Biochemist: What surface does this nanobody cover on its target, an HxlR-type helix-turn-helix protein from Actinomycetes?

The target sequence: MGLVRDVLARVGDKWTVLVITTLGDGPLRFTALHERIAGVSQRMLSQTLRSLTRDGLITRTAYAEVPPRVEYELTPLGRSLSDTVTHVVRWVQAHQIEIVHNREVFDGAGSAAP

The starting nanobody: QVKLEESGGGLVQAGGSLRLSCAASERSDSIYWTAWFRQAPGAEREFVAVIDEISGITYYADSVKGRFTISRDNAKVTVYLQMNNLKREDTAVYFCAVGLADIESVGPGYFDYWGQGTQVTVSS

In silico complex, binder last:
């Protein structure tokens, strides 16, 4: 129960979803992730990456270079979660018009029912 | 928040050796990098060495490669800089620094907390 709740909260976390989806096309350096994920601070991105690494959803690889280079990549488990997230996104896209319409009806009914 | 305590500086003859220590007395599990920088009077802080606290991989400035070794103890509490075959141009204040995020450069701006510095003086 606690782990399920934690994972569901993580899937709803903006930065977690953005990191996982951004890594979908292969490994990226920290600065590439930072540039591609608008509005994320360096500290928040690092915390997100650490959490994802702790759960085994990504791997962190450091290369013996100067200047240092570090890359992050989805693990098979991380890709499985990315696929699940993608299915949720596609469901929203497929039903977006209906959801927006339902919201408009509800909001109109709320305004008409003082 | 990280508090850094440096030690091991002093006066040493050229060709000699010295070992600097950097201990984190308060430490977050979020430390990614621990580095040594140095600064001679009137100069900018210069990168010396860095250790990736996660992988253990080390990186060195060309000027110290083969002479200096950065390492950490088994408890990962203390980071050391072993300085061998010291030269007069190694004379500087040496600073320990830690970064809380991954870096792609060794500039001082990538490091979040700094020690007060320890003087190393190399005489002839």
């Amino acid at each position: 129960m606690g782990l399920v709740r934690d994972v569901l909260a993580r899937v709803g976390d903006k930065w977690t979803v953005l990191v996982i989806t951004t890594l979908g096309d292969g490994p990226l350096r920290f600065t590439a992730l930072h540039e591609r994920i608008a509005g994320v601070s360096q500290r928040m991105l690092s915390q997100t990456l650490r959490s994802l690494t702790r759960d085994g959803l990504i791997t962190r690889t450091a290369y013996a270079e100067v200047p240092p280079r570090v890359e992050y990549e989805l693990t098979p488990l991380g890709r499985s979660l990315s696929d699940t997230v993608t299915h949720v996104v596609r469901w929203v896209q497929a039903h977006q018009i209906e959801i927006v319409h339902n919201r408009e009806v509800f909001d109109g009914a709320g305004s008409a029912a003082p | 928040q990280v508090k850094l305590e440096e030690s091991g500086g002093g006066l040493v003859q050229a060709g000699g050796s010295l070992r600097l220590s950097c201990a984190a007395s308060e430490r977050s599990d979020s430390i990614y990098w621990t580095a040594w920088f140095r600064q001679a009077p009137g100069a900018e802080r210069e990168f010396v060495a860095v250790i990736d606290e996660i992988s253990g991989i080390t990186y060195y400035a060309d000027s110290v490669k083969g002479r200096f070794t950065i390492s950490r103890d088994n408890a990962k509490v203390t980071v050391y800089l072993q300085m061998n075959n010291l030269k007069r141009e190694d004379t500087a204040v040496y600073f320990c620094a830690v970064g809380l995020a991954d870096i792609e450069s060794v500039g001082p701006g990538y490091f979040d907390y700094w020690g007060q510095g320890t003087q190393v003086t190399v005489s002839s």

Structural biologist: It covers an arginine-rich helical patch and the neighbouring strands and loop. Every structure and binding effect here comes from computation, not measurement. Numbering is sequential along each chain, with no antibody scheme. Mutations are always in the nanobody, and each mutant is compared with the template, the best design so far.

Biochemist: In CDR2, Tyr59 hydrogen-bonds to the target's Tyr63 backbone and lies against Ala64, Glu65, Val66 and Pro68. Is Y59L predicted to weaken or strengthen the association?

Structural biologist: Strengthen it, so this becomes the template. Leucine gives up the hydrogen bond and Val66 but keeps the other contacts, while binder Ile57 gains target Tyr63. A smaller hydrophobic group may fit this loop more comfortably.

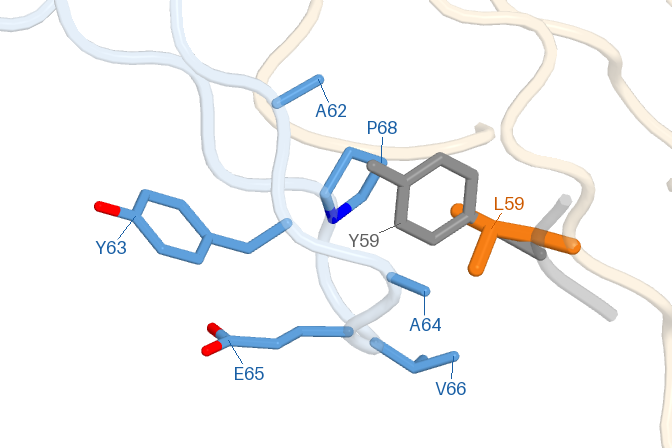
Y59L beside target residues Ala62 to Val66 and Pro68, with the old side chain gray, the new one orange and the target blue. Each close-up shows one of several predicted models, with close polar atoms joined by dashes; some don't hold up in repeat predictions, and the text doesn't count them.

Biochemist: Asp29 in CDR1 and Asp52 in CDR2 form salt bridges with target Arg43 and Arg60, respectively; Ser105 in CDR3 grazes Pro68. Does D29E/D52M/S105W raise, lower or preserve predicted binding?

Structural biologist: It lowers it sharply, and no reliable complex emerges. Methionine cannot pair with Arg60's charge, a plausible cause, though the mutations aren't separated.

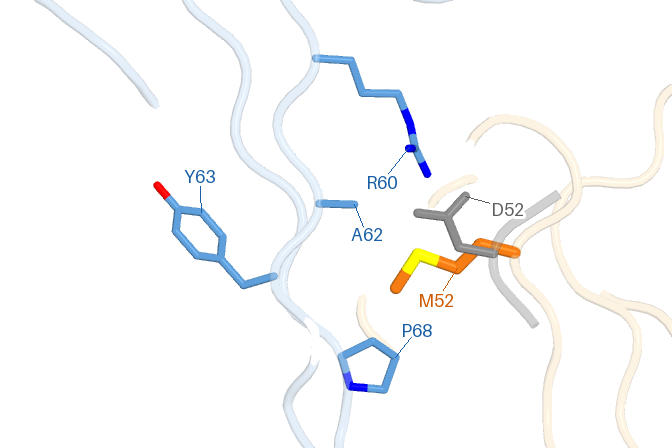
D52M with target Arg60, Ala62, Tyr63 and Pro68.

Biochemist: In CDR3, Asp102 salt-bridges target Arg60, hydrogen-bonds to Tyr72 and touches Phe30 and Val70. Ile103 meets Pro68, and Glu104 touches Arg29 and hydrogen-bonds to Thr31. Is D102F/I103L/E104D worth pursuing?

Structural biologist: No, it is predicted to bind far worse, with no dependable placement. I suspect D102F, since phenylalanine supplies neither of aspartate's polar interactions.

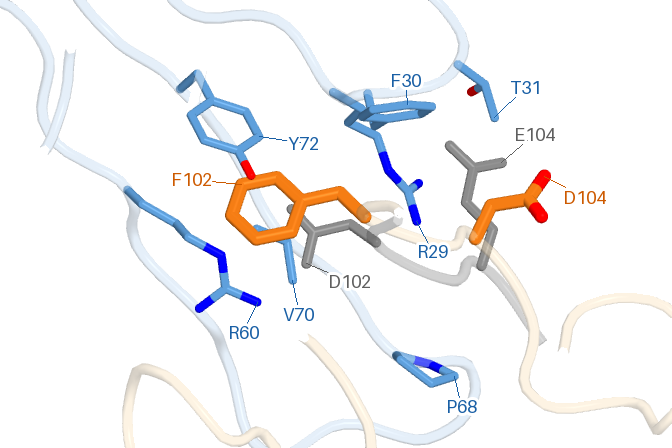
D102F and E104D, overlaid on the template's pose, near target Phe30, Thr31, Arg60 and Tyr72.

Biochemist: Ser30 in CDR1 hydrogen-bonds to target Arg50, Asp52 pairs with Arg60, and Glu104 holds Thr31. Briefly, S30H/D52L/E104Q and binding?

Structural biologist: Severely impaired in the prediction, which cannot settle on a complex. Again Arg60 loses an acidic partner, though the other mutations may contribute.

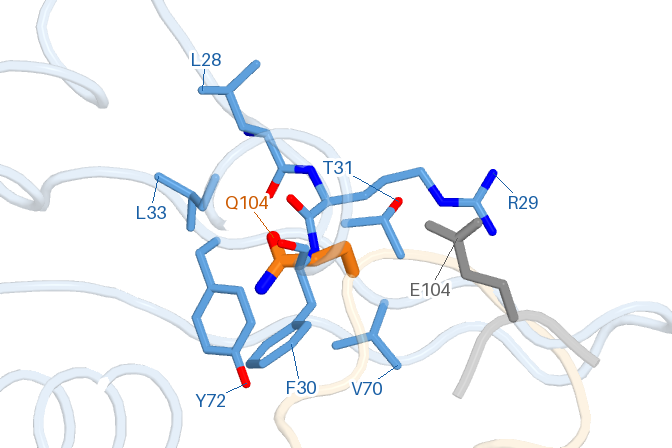
E104Q, overlaid on the template's pose, near target Arg29, Phe30 and Thr31.

Biochemist: Asp29 pairs with target Arg43, Tyr32 in CDR1 hydrogen-bonds to the Ser46 backbone, and Ile57 covers Ala62 through Ala64. Does D29I/Y32L/I57L weaken or strengthen the modelled association?

Structural biologist: It weakens it. Leu57 keeps isoleucine's contacts, but Ile29 and Leu32 disengage, and binder Val106 leaves target Pro68. Losing CDR1's polar hold on the helix probably matters.

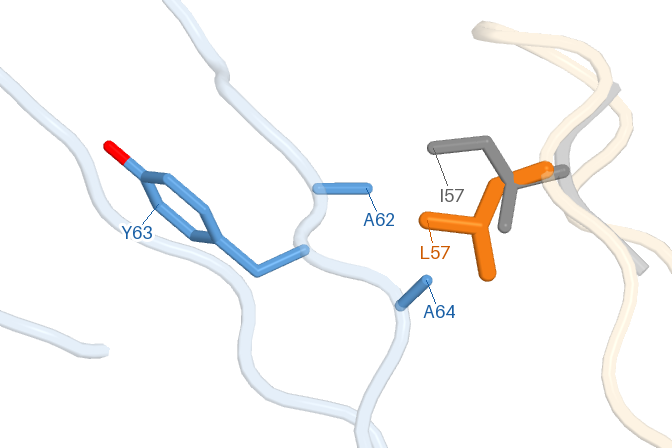
I57L against target Ala62, Tyr63 and Ala64.

Biochemist: Ile103 and Val106 rest on target Pro68, and Glu104 on Arg29 and Thr31. Tell me whether I103V/E104W/V106A raises, lowers or preserves binding.

Structural biologist: It roughly preserves predicted binding, and the template stays. Val103 moves to target Phe30, Ala106 loses contact, and Trp104 takes over Pro68. That rearrangement may compensate, so Glu104's hydrogen bond looks dispensable here.

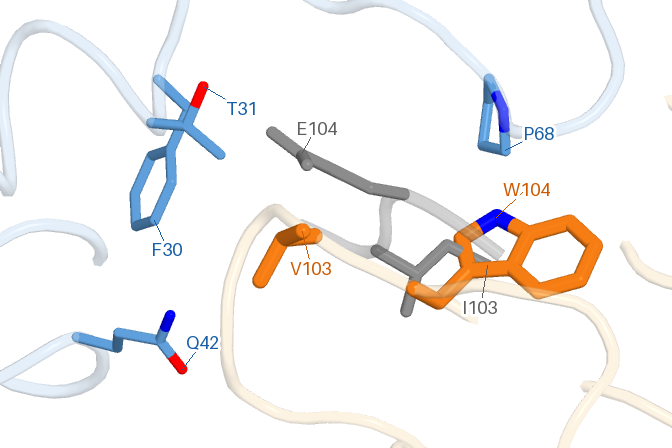
I103V and E104W, with the template overlaid on the new pose, near target Phe30, Thr31, Gln42 and Pro68.

Biochemist: Ala101 in CDR3 touches target Phe30 and Gln42. Is A101I worth pursuing?

Structural biologist: Not for binding, which is computed to be about unchanged. Isoleucine touches the same residues, so there is apparently room for it but little to gain.

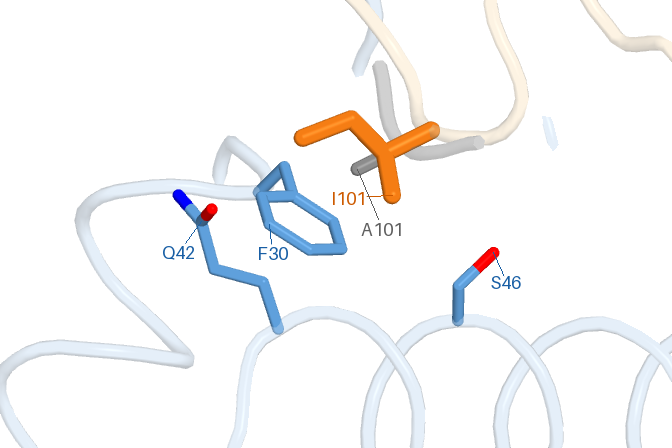
A101I with target Phe30, Gln42 and Ser46.

Biochemist: Asp29 pairs with target Arg43, Trp33 in CDR1 covers Pro68 and Val70, and Ala101 meets Phe30 and Gln42. What about D29W/W33Q/A101L?

Structural biologist: It impairs predicted binding. Trp29 moves to target Arg50, Leu101 moves to Arg43, and Gln33 has no lasting contact. Binder Ile31 and Tyr32 gain contacts, but Ile103 leaves target Pro68 and Glu104 loses its packing against Thr31. The gains seemingly fail to repay the lost salt bridge and hydrophobic cover.

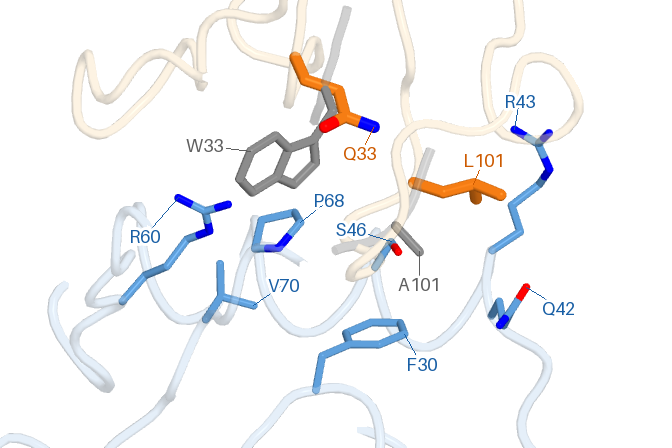
W33Q and A101L near target Phe30, Gln42, Arg43, Pro68 and Val70.

Biochemist: Ser28 in CDR1 brushes target Arg43, while Ile103 and Val106 share Pro68. Would S28E/I103F/V106W weaken or strengthen the association?

Structural biologist: The prediction is that it weakens it. Glu28 finds no steady partner, and Phe103 only grazes target Pro68, although Trp106 reaches both Val66 and Pro68. The bulky rings may compete for one small surface.

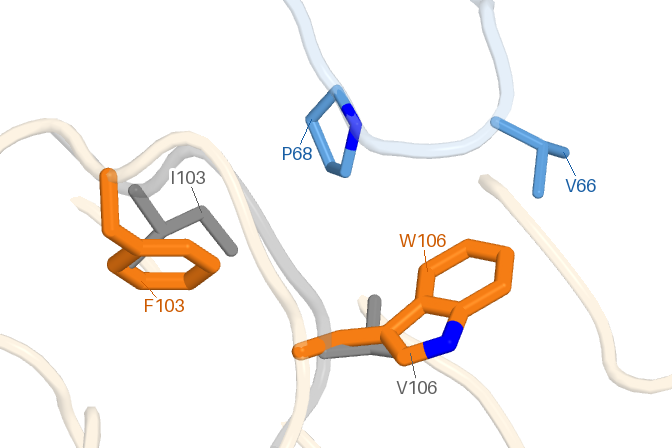
I103F and V106W beside target Val66 and Pro68.

Biochemist: Ala101 touches target Phe30 and Gln42, Asp102 bridges Arg60 and Tyr72, and Val106 meets Pro68. Does A101F/D102I/V106Y raise, lower or preserve binding?

Structural biologist: It lowers predicted binding greatly, leaving no trustworthy arrangement. Isoleucine cannot replace Asp102's polar bonds, and the added rings might also crowd the interface.

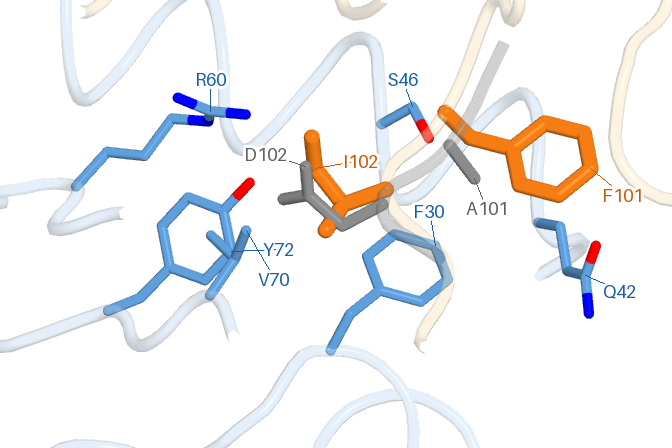
A101F and D102I near target Phe30, Gln42, Arg60 and Tyr72.

Biochemist: Tyr32 and the backbone of Leu100, in CDR3, both hydrogen-bond to target Ser46, and Asp102 holds Arg60 and Tyr72. Is Y32F/L100S/D102H worth pursuing?

Structural biologist: No, modelled binding is much worse, with no convincing complex. Histidine can hydrogen-bond but lacks the negative charge, which may be what matters. Tyr32's missing hydroxyl is another candidate.

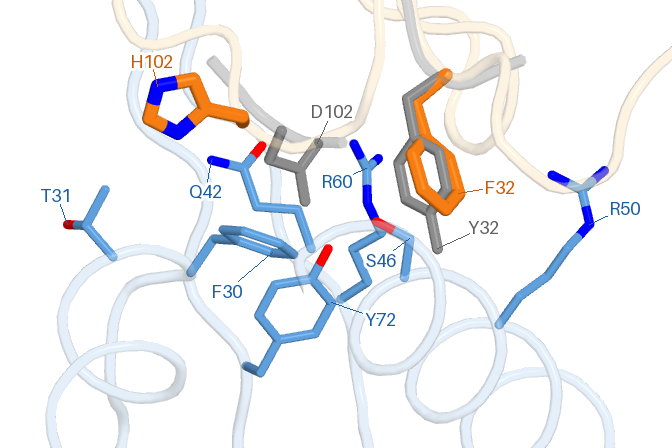
Y32F and D102H near target Ser46, Arg50, Arg60 and Tyr72.

Biochemist: Ser30 bonds to target Arg50, and both Asp52 and Asp102 pair with Arg60. In short, S30D/D52Q/D102V and binding?

Structural biologist: Heavily impaired, by prediction, with the binder's position unresolved. Arg60 loses both acidic partners, and an acid near Arg50 apparently cannot make up for that.

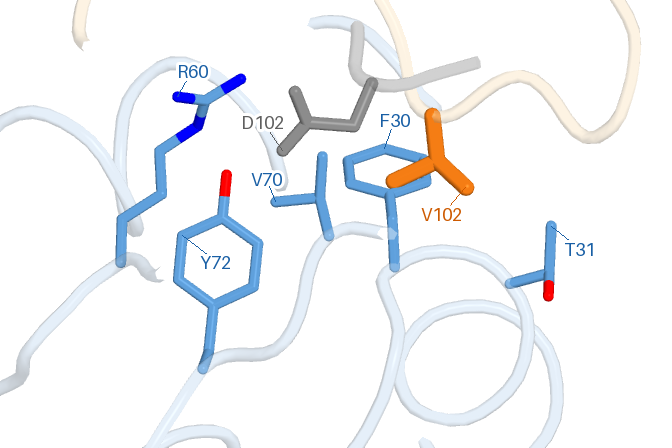
D102V, overlaid on the template's pose, near target Phe30, Arg60, Val70 and Tyr72.

Biochemist: Ile57 covers target Ala62 through Ala64. In CDR3, Tyr110 has no stable contact and Asp112 skims Gln42. Does I57N/Y110E/D112N weaken or strengthen the association?

Structural biologist: It strengthens the predicted association and becomes the template. Asn57 hydrogen-bonds to the target's Ala62 backbone, Glu110 and Asn112 remain peripheral, and Asp102 loses target Phe30. An amide suits an exposed strand edge, which could explain the gain, but I57N isn't tested alone.

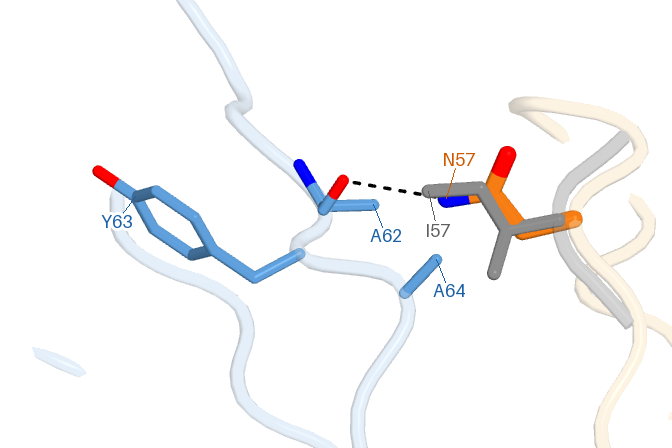
I57N against target Ala62, Tyr63 and Ala64.

Biochemist: Ala101 meets target Phe30 and Gln42, Glu104 meets Arg29 and Thr31, and Ser105 brushes Pro67 and Pro68. Is A101L/E104W/S105A expected to raise, lower or preserve binding?

Structural biologist: Lower it drastically, with no credible docking. Trp104 was tolerated alongside smaller residues at 103 and 106, so context may matter, but the contacts don't identify a cause.

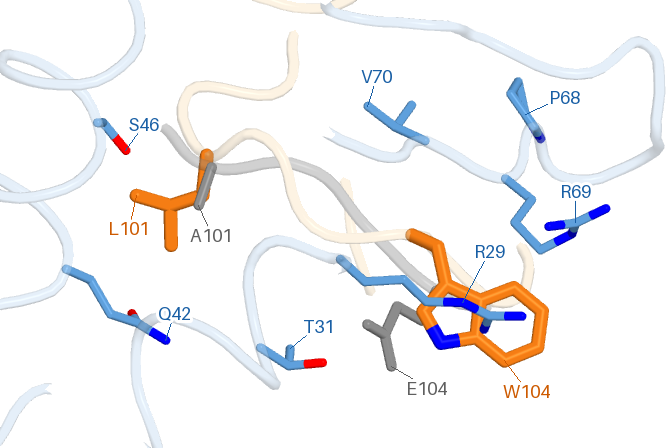
A101L and E104W near target Arg29, Thr31, Gln42 and Pro68.

Biochemist: Ile31 in CDR1 grazes target Arg50, Leu59 now touches Ala64, Glu65, Val66 and Pro68, and Val106 meets Pro68. Is I31Y/L59Y/V106D worth pursuing?

Structural biologist: No, it is predicted to bind far worse, and the binder shifts. Tyr31 still only grazes target Arg50, Tyr59 keeps just Ala64 and Pro68, and Asp106 disengages. Asn57's hydrogen bond goes, as do Ile103's contact with Pro68 and Glu104's with Arg29. Restoring tyrosine and putting a charge beside proline could both hurt.

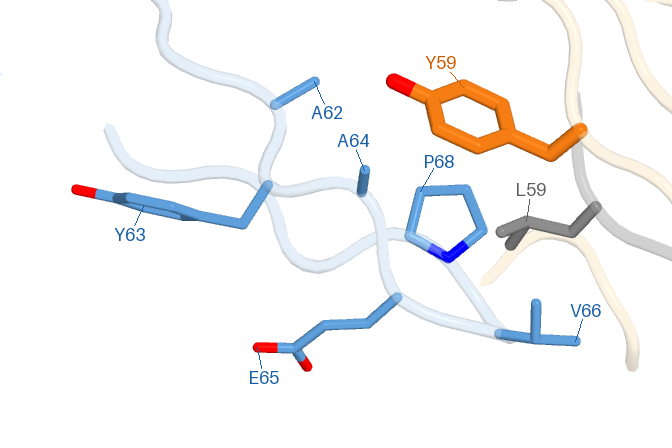
L59Y beside target Ala62 to Val66 and Pro68.

Biochemist: In CDR2, Ile54 leans on target Arg60, and Ser55 lightly touches Arg60 and Ala62. Ile103 rests on Pro68. Briefly, I54Y/S55N/I103R and binding?

Structural biologist: Greatly impaired in the model, with no well-defined complex. Tyrosine might crowd the salt bridges at target Arg60, and arginine is an unlikely match for the nonpolar Pro68.

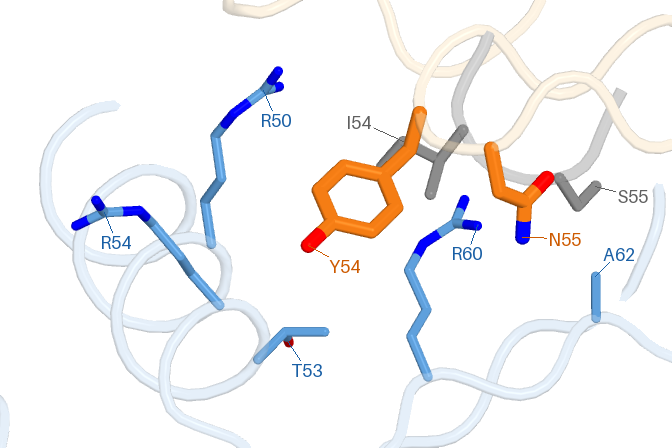
I54Y and S55N near target Arg50, Arg60 and Ala62.

Biochemist: Glu53 in CDR2 has no steady partner, Leu100's backbone bonds to target Ser46, and Val106 touches Pro68. Does E53L/L100F/V106L weaken or strengthen the association?

Structural biologist: It strengthens it in the prediction, giving a new template. Phe100 lies against target Gln42 and Arg43, Leu106 keeps Pro68, and Leu53 stays out of contact. Binder Glu26 gains a salt bridge to Arg43, Ser30 a backbone hydrogen bond to Ser46, and Tyr32 a bond to Arg50's backbone. Meanwhile Leu59 loses Ala64 and Glu65, and Ala101 loses Gln42. The ring may help seat CDR1 on the helix, though no mutation can be credited alone.

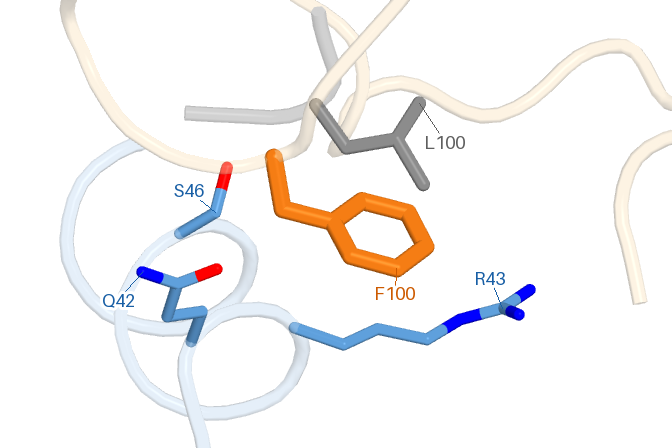
L100F with target Gln42, Arg43 and Ser46.

Biochemist: Tyr32 now hydrogen-bonds to the backbones of target Ser46 and Arg50, and rests against Arg50. Does Y32K raise, lower or preserve binding?

Structural biologist: It lowers predicted binding steeply, and no reliable pose remains. This single mutation ties the loss to position 32. Lysine probably suffers both from lacking the phenol ring and from bringing positive charge near the target's arginines.

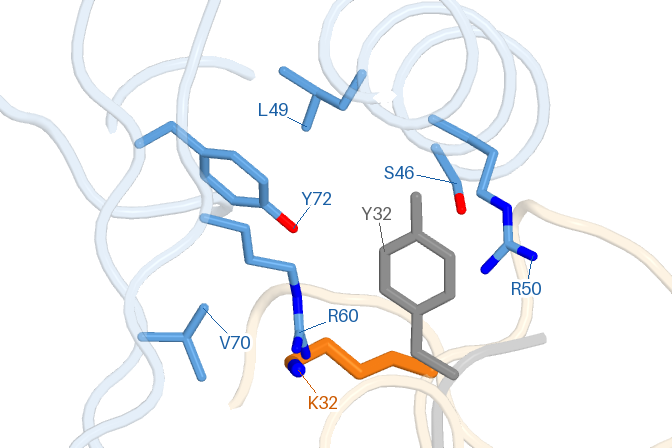
Y32K, overlaid on the template's pose, near target Ser46, Leu49, Arg50 and Arg60.

Biochemist: Which design is best overall?

Structural biologist: The one carrying E53L/I57N/Y59L/L100F/V106L/Y110E/D112N. It is predicted to bind far better than the starting nanobody, with moderate confidence in the interface.

Its sequence: QVKLEESGGGLVQAGGSLRLSCAASERSDSIYWTAWFRQAPGAEREFVAVIDLISGNTLYADSVKGRFTISRDNAKVTVYLQMNNLKREDTAVYFCAVGFADIESLGPGEFNYWGQGTQVTVSS

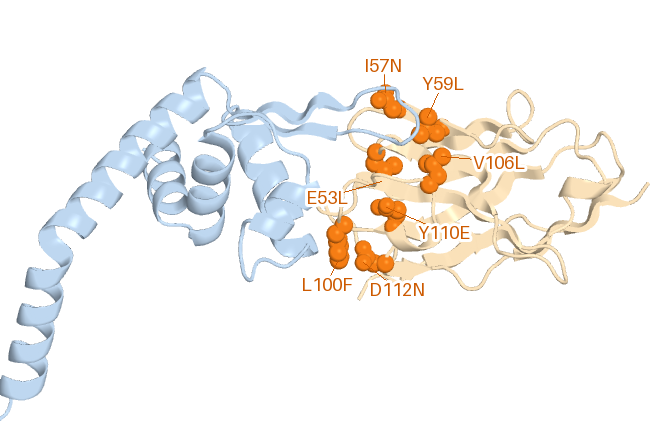
The whole final complex, with the target pale blue, the binder pale orange and the side chains that differ from the start as orange spheres.

Biochemist: So what does this target want from a binder?

Structural biologist: The predictions favor acids facing its arginines: binder Asp52 and Asp102 at Arg60, Glu26 at Arg43, and Asp29, now at Arg50. Asp102 also hydrogen-bonds to target Tyr72. Every mutant replacing Asp52 or Asp102 fares far worse, although neither is changed alone.

Along the target's helix, they favor tyrosine at binder position 32, with a ring for packing and a hydroxyl for backbone bonds. Around target Pro68, they favor hydrophobic cover from Trp33, Leu59, Ile103 and Leu106. Asn57 at the strand edge and Phe100 against Gln42 and Arg43 also look useful, though each arrives with other mutations.

They argue against lysine at binder position 32 and, less directly, against removing the acids around target Arg60 or placing charges or several large rings beside Pro68.